Side-chain swaps in a minibinder against a BolA-like protein

The binder covered a surface of a BolA-like protein formed by the edge of a β-sheet and its neighbouring helices and loops. All structures and binding effects described here were computed, and none was measured in a laboratory.

Target sequence: MSVARGVYSARIREKLTQALNPSRLVLIDESHKHAGHREDSGLGETHFRLEIVSSSFEGERLVARHRKVYDILKEELEERVHALSLSTRTPEEAPEEAPEEAPKEAPQKGTE

Starting 80-residue binder: SVYEEFLRTVEEAKKEIKKAIPPPLTVDVLHEGNVMMIEIFLKNGKVLEYGLFKVTPKMTRKQIMDRVMDFFYSLLERAQ

Structure prediction before any mutation:
């Protein structure tokens, strides 16, 4: 049992960052909520909640977005991860929990 | 065959989810290869929760049903 905790979390975060360049990426290991097998309780990293905000989802229906995530993480799903709960949104769709205004033209140059 | 039992179990799980989803929520369940996908949404099409999980023919019927229903109720809890 030499797999360090968080190894798959790190791989997932890196792959999603490189592939989707997200403006928001939340990755939560929820394996403890799905107890019932020794491996789940001993090693974790079998159940994740993913929140991804990325402009790469623009113009895509949800089915296309989930396929994109599945293709990016296919290896992790084959090796360790049993389940992903997903929230895949564009910045325009990003919601109630992102109170920051869309920073488009807020030039604050003048003090440099 | 083992594979036919697997497919039958997957279909049983889909039916169980569709029976369990409480109005006004709606659910779509898809199966492709060794992955099932669940989407919970409102009738106007707004998706509330979505997820996917692994099921394989080497899993027993109980293992499949337990994983499917456990994941479904986890998503449902977040959707409410």
């Amino acid at each position: 049992m030499s797999v360090a905790r968080g190894v798959y979390s790190a791989r997932i975060r890196e792959k999603l960052t490189q592939a989707l360049n997200p403006s928001r990426l939340v990755l939560i290991d929820e394996s403890h909520k799905h107890a019932g097998h020794r491996e789940d309780s001993g090693l974790g990293e079998t159940h994740f909640r993913l929140e991804i905000v990325s402009s790469s989802f623009e113009g895509e229906r949800l089915v296309a977005r989930h396929r994109k995530v599945y293709d990016i993480l296919k290896e992790e799903l084959e090796e360790r991860v049993h389940a992903l709960s997903l929230s895949t949104r564009t910045p325009e769709e990003a919601p109630e929990e992102a109170p920051e205004e869309a920073p488009k033209e807020a030039p604050q140059k003048g003090t440099e | 065959s083992v594979y036919e039992e697997f497919l039958r179990t997957v279909e049983e799980a889909k039916k169980e989810i569709k029976k369990a989803i409480p109005p006004p929520l709606t659910v779509d369940v898809l199966h492709e290869g060794n992955v099932m996908m669940i989407e919970i949404f409102l009738k106007n099409g707004k998706v509330l929760e979505y997820g996917l999980f692994k099921v394989t023919p080497k899993m027993t019927r109980k293992q499949i049903m337990d994983r499917v229903m456990d994941f479904f109720y986890s998503l449902l809890e977040r959707a409410q």

The binder's third strand paired with the target's backbone at H82, L84 and L86. Its second strand lay against target Y70, while its second helix reached target H34, R49 and H82 through S85. Each mutant was made from the parent sequence, meaning the best design up to that point, and compared with it.

R67K changed an arginine in the binder's second helix that rested against target H82 and hydrogen-bonded to it. After the swap, the binder was predicted to lose affinity, so the parent was kept. The mutant could not be placed reliably on the target, leaving the cause uncertain, though lysine may be a poor substitute for arginine's broad, flat tip.

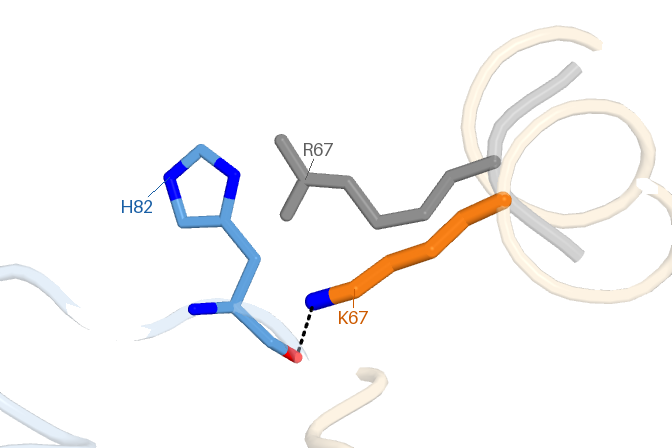
Binder swap R67K near target H82, with the old side chain gray, the new one orange and target residues blue. In every panel, a dashed line is a polar contact in that particular model; the text counts only contacts that most of the models share.

F53M replaced a third-strand phenylalanine that touched target A83. The variant showed far better predicted binding and became the parent sequence. Methionine touched the same alanine, and binder R67 stopped packing against target H82. These contacts did not explain the gain, although a flexible chain may have fitted more easily than a rigid ring.

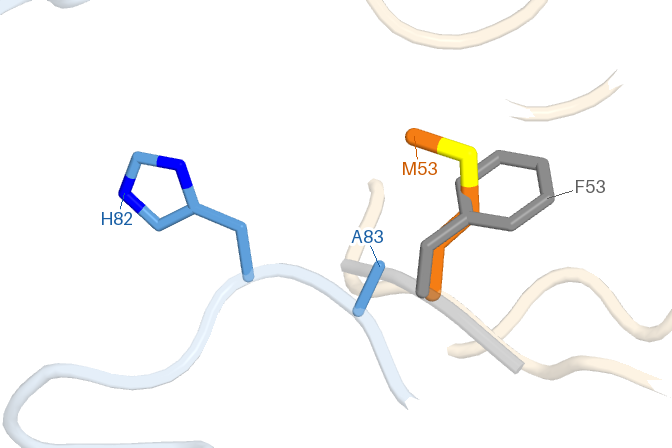
F53M beside target H82 and A83.

E49R and F71Y came together. Binder E49, in the third strand, had no lasting target contact, while F71, in the second helix, lay against target A83 and L84. Carrying both, the binder was greatly impaired in predicted binding, and the pair was dropped. No dependable bound structure emerged. A buried tyrosine hydroxyl or the charge reversal could have been responsible.

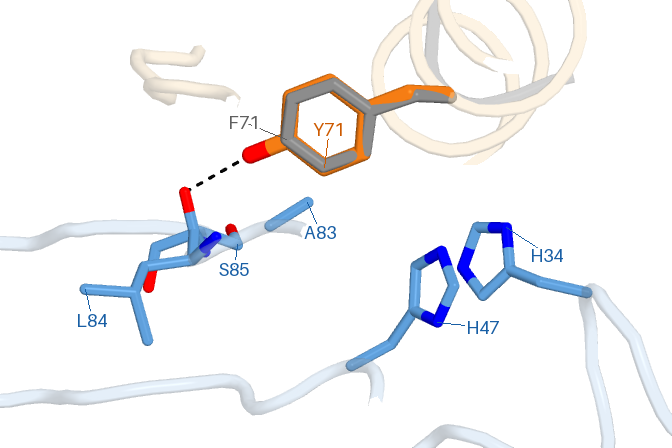
F71Y among target H34, H47, A83, L84 and S85.

D70T removed a second-helix aspartate that hydrogen-bonded to target H34 and touched both H34 and H37. After this swap, computed affinity fell, and aspartate stayed. Threonine only grazed H34, suggesting that its short, neutral side chain could not replace the carboxylate as a partner for histidine.

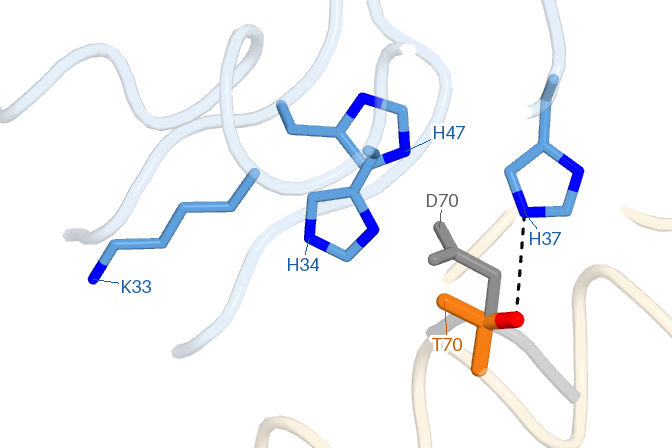
D70T with target K33, H34, H37 and H47.

V35W and Y50Q altered the binder's second and third strands. V35 had touched target Y70, and Y50 had lain against target H66 and L86. The variant showed far poorer modelled binding and was set aside. Tryptophan reached target Y70 and L77, and glutamine hydrogen-bonded to target H66, T88 and the L86 backbone, but binder L52 lost its packing against target L77 and L84. The added contacts may have come at the expense of better ones, though neither swap was tested alone.

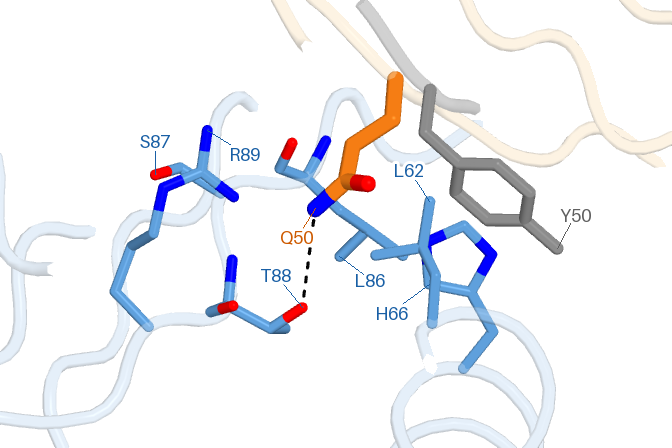
Y50Q near target L62, H66, L86 and T88.

L52Y changed that third-strand leucine, which nestled among target Y70, L77 and L84. Carrying tyrosine, the binder was predicted to be severely impaired in binding, so leucine remained. The ring touched target Y70, L84 and L86 and kept the backbone bond to L84, but missed L77. It was probably the wrong shape for this hydrophobic patch.

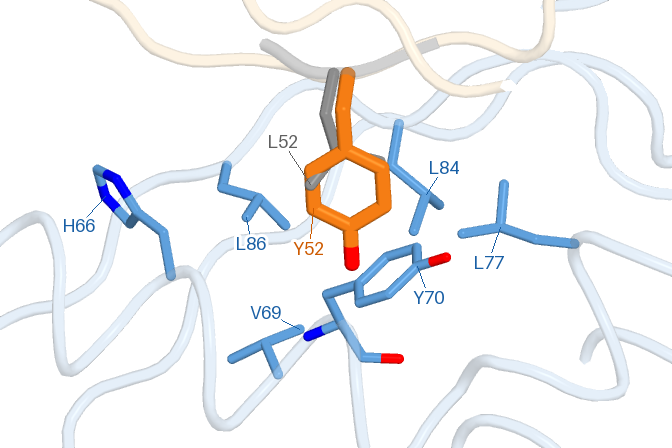
L52Y among target Y70, L77, L84 and L86.

D70E lengthened the binder's aspartate beside target H34 and H37 by one carbon. After the swap, the binder showed a predicted loss of affinity, and the parent stood. Glutamate still touched H34, but without the hydrogen bond or the H37 contact. Since threonine had lost these too, the placement of the carboxylate seemed to matter beyond its charge.

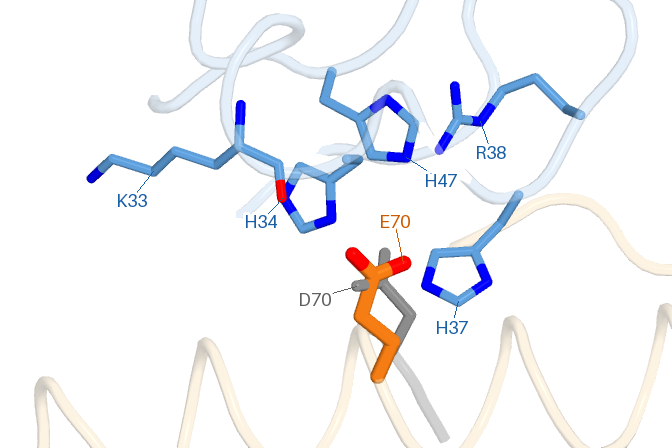
D70E near target H34, H37 and R38.

M37Y was paired with K54M. Binder M37, in the second strand, had no consistent partner, whereas K54, in the third, hydrogen-bonded to the backbone of target L77. The variant showed better computed binding, and both swaps entered the parent sequence. Y37 now met target H66, and M54 leaned on L77 while keeping the main-chain bond to target H82, although binder L52 lost contact with target Y70. Added packing plausibly helped, but the credit could not be divided between the swaps.

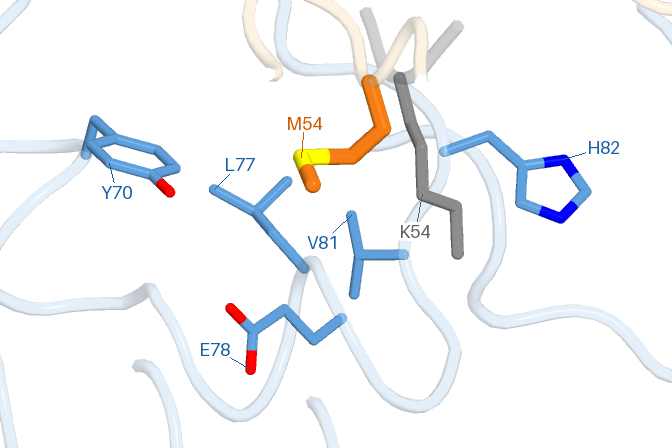
K54M beside target L77, E78, V81 and H82.

F71I replaced the second-helix ring that covered target A83 and L84. Carrying isoleucine, the binder was strongly impaired in modelled binding, and phenylalanine was retained. Isoleucine reached only A83, and binder R67 traded a salt bridge with target E39 for a hydrogen bond to target H82. The shorter, branched side chain probably covered too little of the sheet.

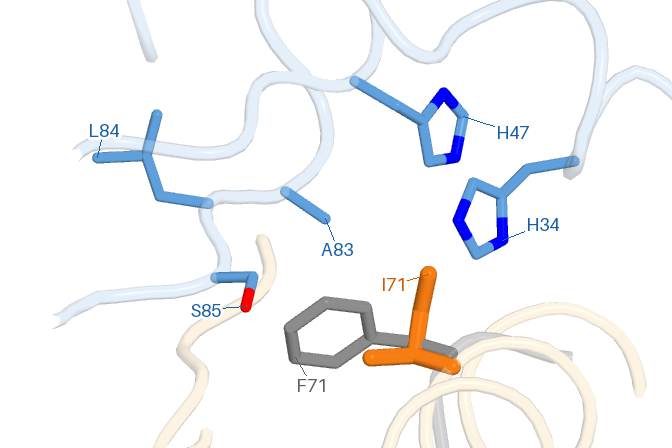
F71I facing target A83, L84 and S85.

L52V shortened the binder's leucine, which in this parent touched target L77, L84 and L86. After the swap, predicted affinity dropped sharply, and the mutant was discarded. Valine preserved the backbone pairing and the L84 and L86 contacts but, like tyrosine, missed L77. Reaching that residue appeared to be an important part of leucine's fit.

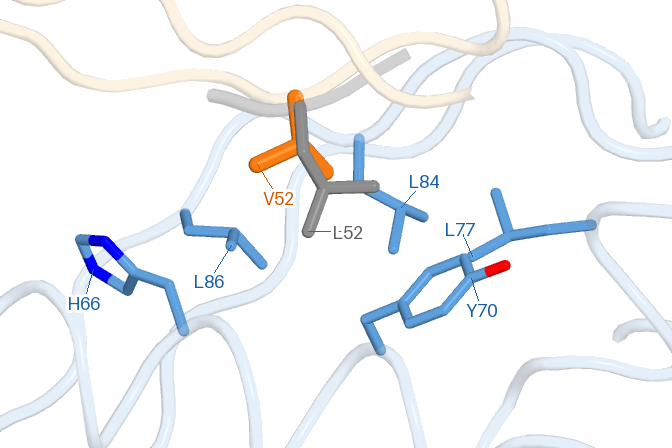
L52V among target Y70, L77, L84 and L86.

Y50A removed a third-strand ring that lay against target L62, H66 and L86. The variant showed better predicted binding and became the parent sequence. Alanine kept only the backbone bond to L86, yet packing appeared elsewhere: binder E39 met target L62, binder L52 regained target Y70, and binder F71 reached target S85. A small residue may have let the surfaces settle together in a way that tyrosine, or glutamine in the earlier double mutant, did not.

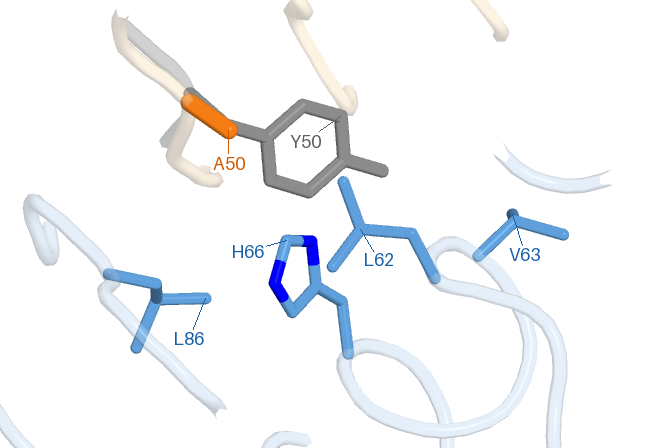
Y50A near target L62, V63, H66 and L86.

E32R reversed the charge of a first-strand glutamate that formed a salt bridge with the target's R67. Carrying arginine, the binder was about unchanged in predicted binding, and the parent was kept. The two arginines lay against each other despite their like charges, so packing may have offset the lost attraction.

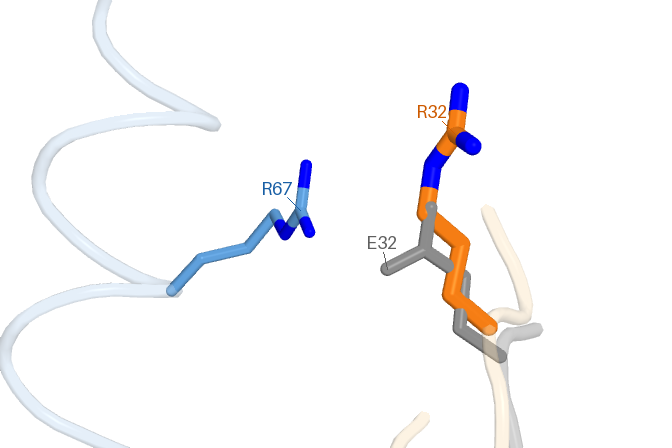
Binder swap E32R beside target R67.

F41L changed a second-strand phenylalanine that touched K109, near the target's C-terminus. After the swap, computed affinity was roughly level with that of the parent, which stayed in place. Leucine found no lasting partner, suggesting that the ring's contact had been worth little.

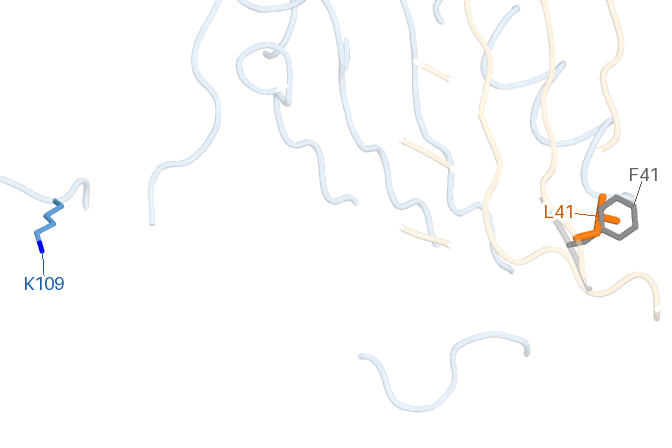
F41L near target K109.

F41K put a positive charge in place of the same ring beside target K109. The variant showed essentially unchanged modelled binding and was not adopted. Lysine also made no persistent contact. The target's highly charged tail may be mobile enough to tolerate quite different neighbours.

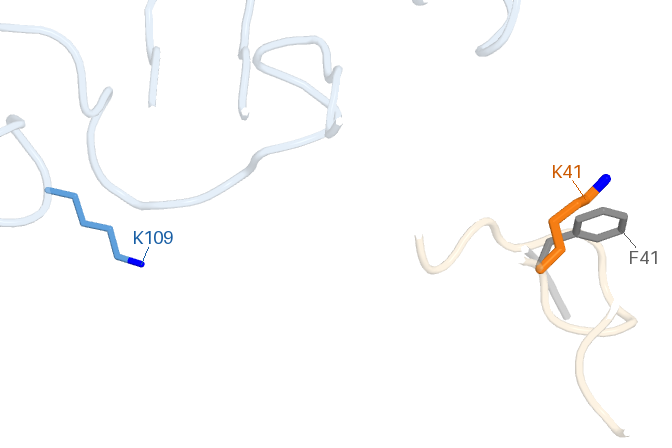
F41K near target K109.

D28Q neutralized a first-strand aspartate that formed a salt bridge with target K109. Carrying glutamine, the binder was expected to bind about as well as the parent, which was retained. The bridge vanished with nothing in its place, consistent with exposed ion pairs often contributing little in water.

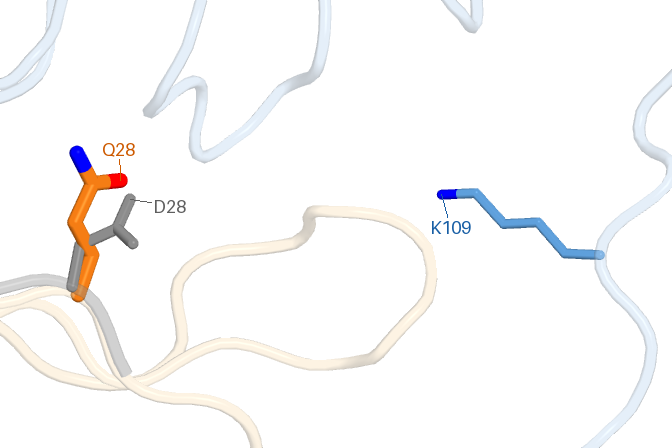
D28Q beside target K109.

D28L and R78M changed that same partner of target K109 and a second-helix arginine that rested against the like-charged target R49. After both swaps, predicted affinity was about the same, and neither was kept. Leucine had no stable contact, and methionine only brushed R49. Losing an attraction and a repulsion may have balanced out, or both may have been minor.

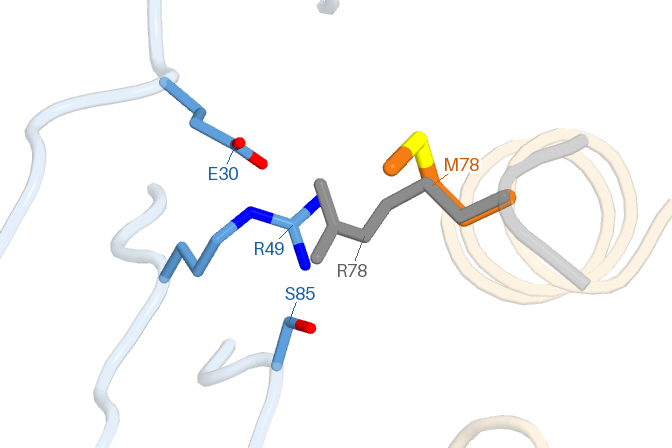
R78M with target E30, R49 and S85.

M54I exchanged the third-strand methionine lying against target L77 for a branched residue. The variant showed much the same computed binding, so methionine stayed. Isoleucine preserved the L77 contact and the backbone bond to target H82, while binder R67 gained a contact with target H37. Either hydrophobic side chain seemed adequate.

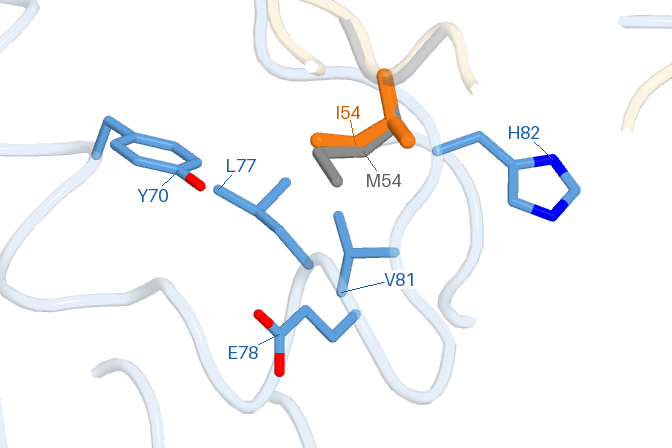
M54I beside target L77, E78, V81 and H82.

F41I and R78K replaced the binder's ring next to target K109 and its arginine next to target R49. Carrying both, the binder was effectively unchanged in predicted binding, and the parent stood. Isoleucine held no regular contact. Lysine formed a salt bridge with target E30 but also approached the positive target K33, which may have cancelled any benefit.

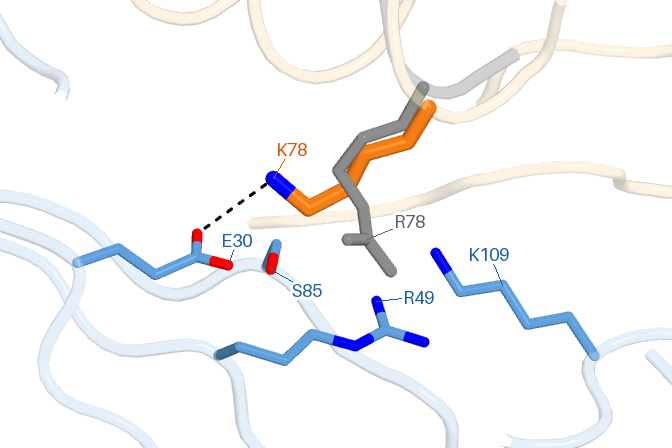
R78K with target E30, R49, S85 and K109.

The best design carried M37Y, Y50A, F53M and K54M. It was predicted to bind far better than the starting sequence, and its interface was modelled with confidence.

Best sequence: SVYEEFLRTVEEAKKEIKKAIPPPLTVDVLHEGNVMYIEIFLKNGKVLEAGLMMVTPKMTRKQIMDRVMDFFYSLLERAQ

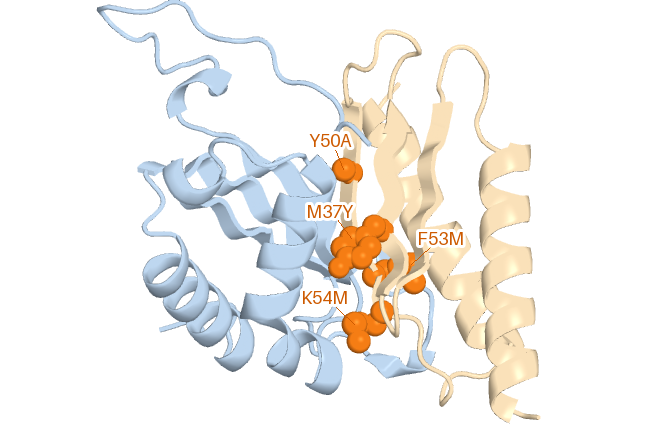
The whole final complex, with the target pale blue, the binder pale orange and side chains that differ from the start as orange spheres.

Overall, the predictions favored a binder whose third strand paired with the target's backbone at H82, L84 and L86. Along that strand they preferred a small alanine at position 50, leucine at 52 reaching target L77, and methionine over phenylalanine at 53. Methionine or isoleucine served at 54, in company with a tyrosine at 37 against target H66. On the binder's second helix, they favored arginine at 67 near target H82 and E39, aspartate at 70 to hydrogen-bond with target H34, and phenylalanine at 71 across target A83 to S85.

The swaps to avoid, by these predictions, were those that enlarged or shortened binder L52, removed the ring of F71, gave up the hydrogen bond of D70 or put lysine at 67, along with the pairs V35W with Y50Q and E49R with F71Y. Binder positions 28, 32, 41 and 78 tolerated the swaps tried without benefiting from them. Predicted affinity appeared to depend more on close fit around the paired strands than on the outlying charges.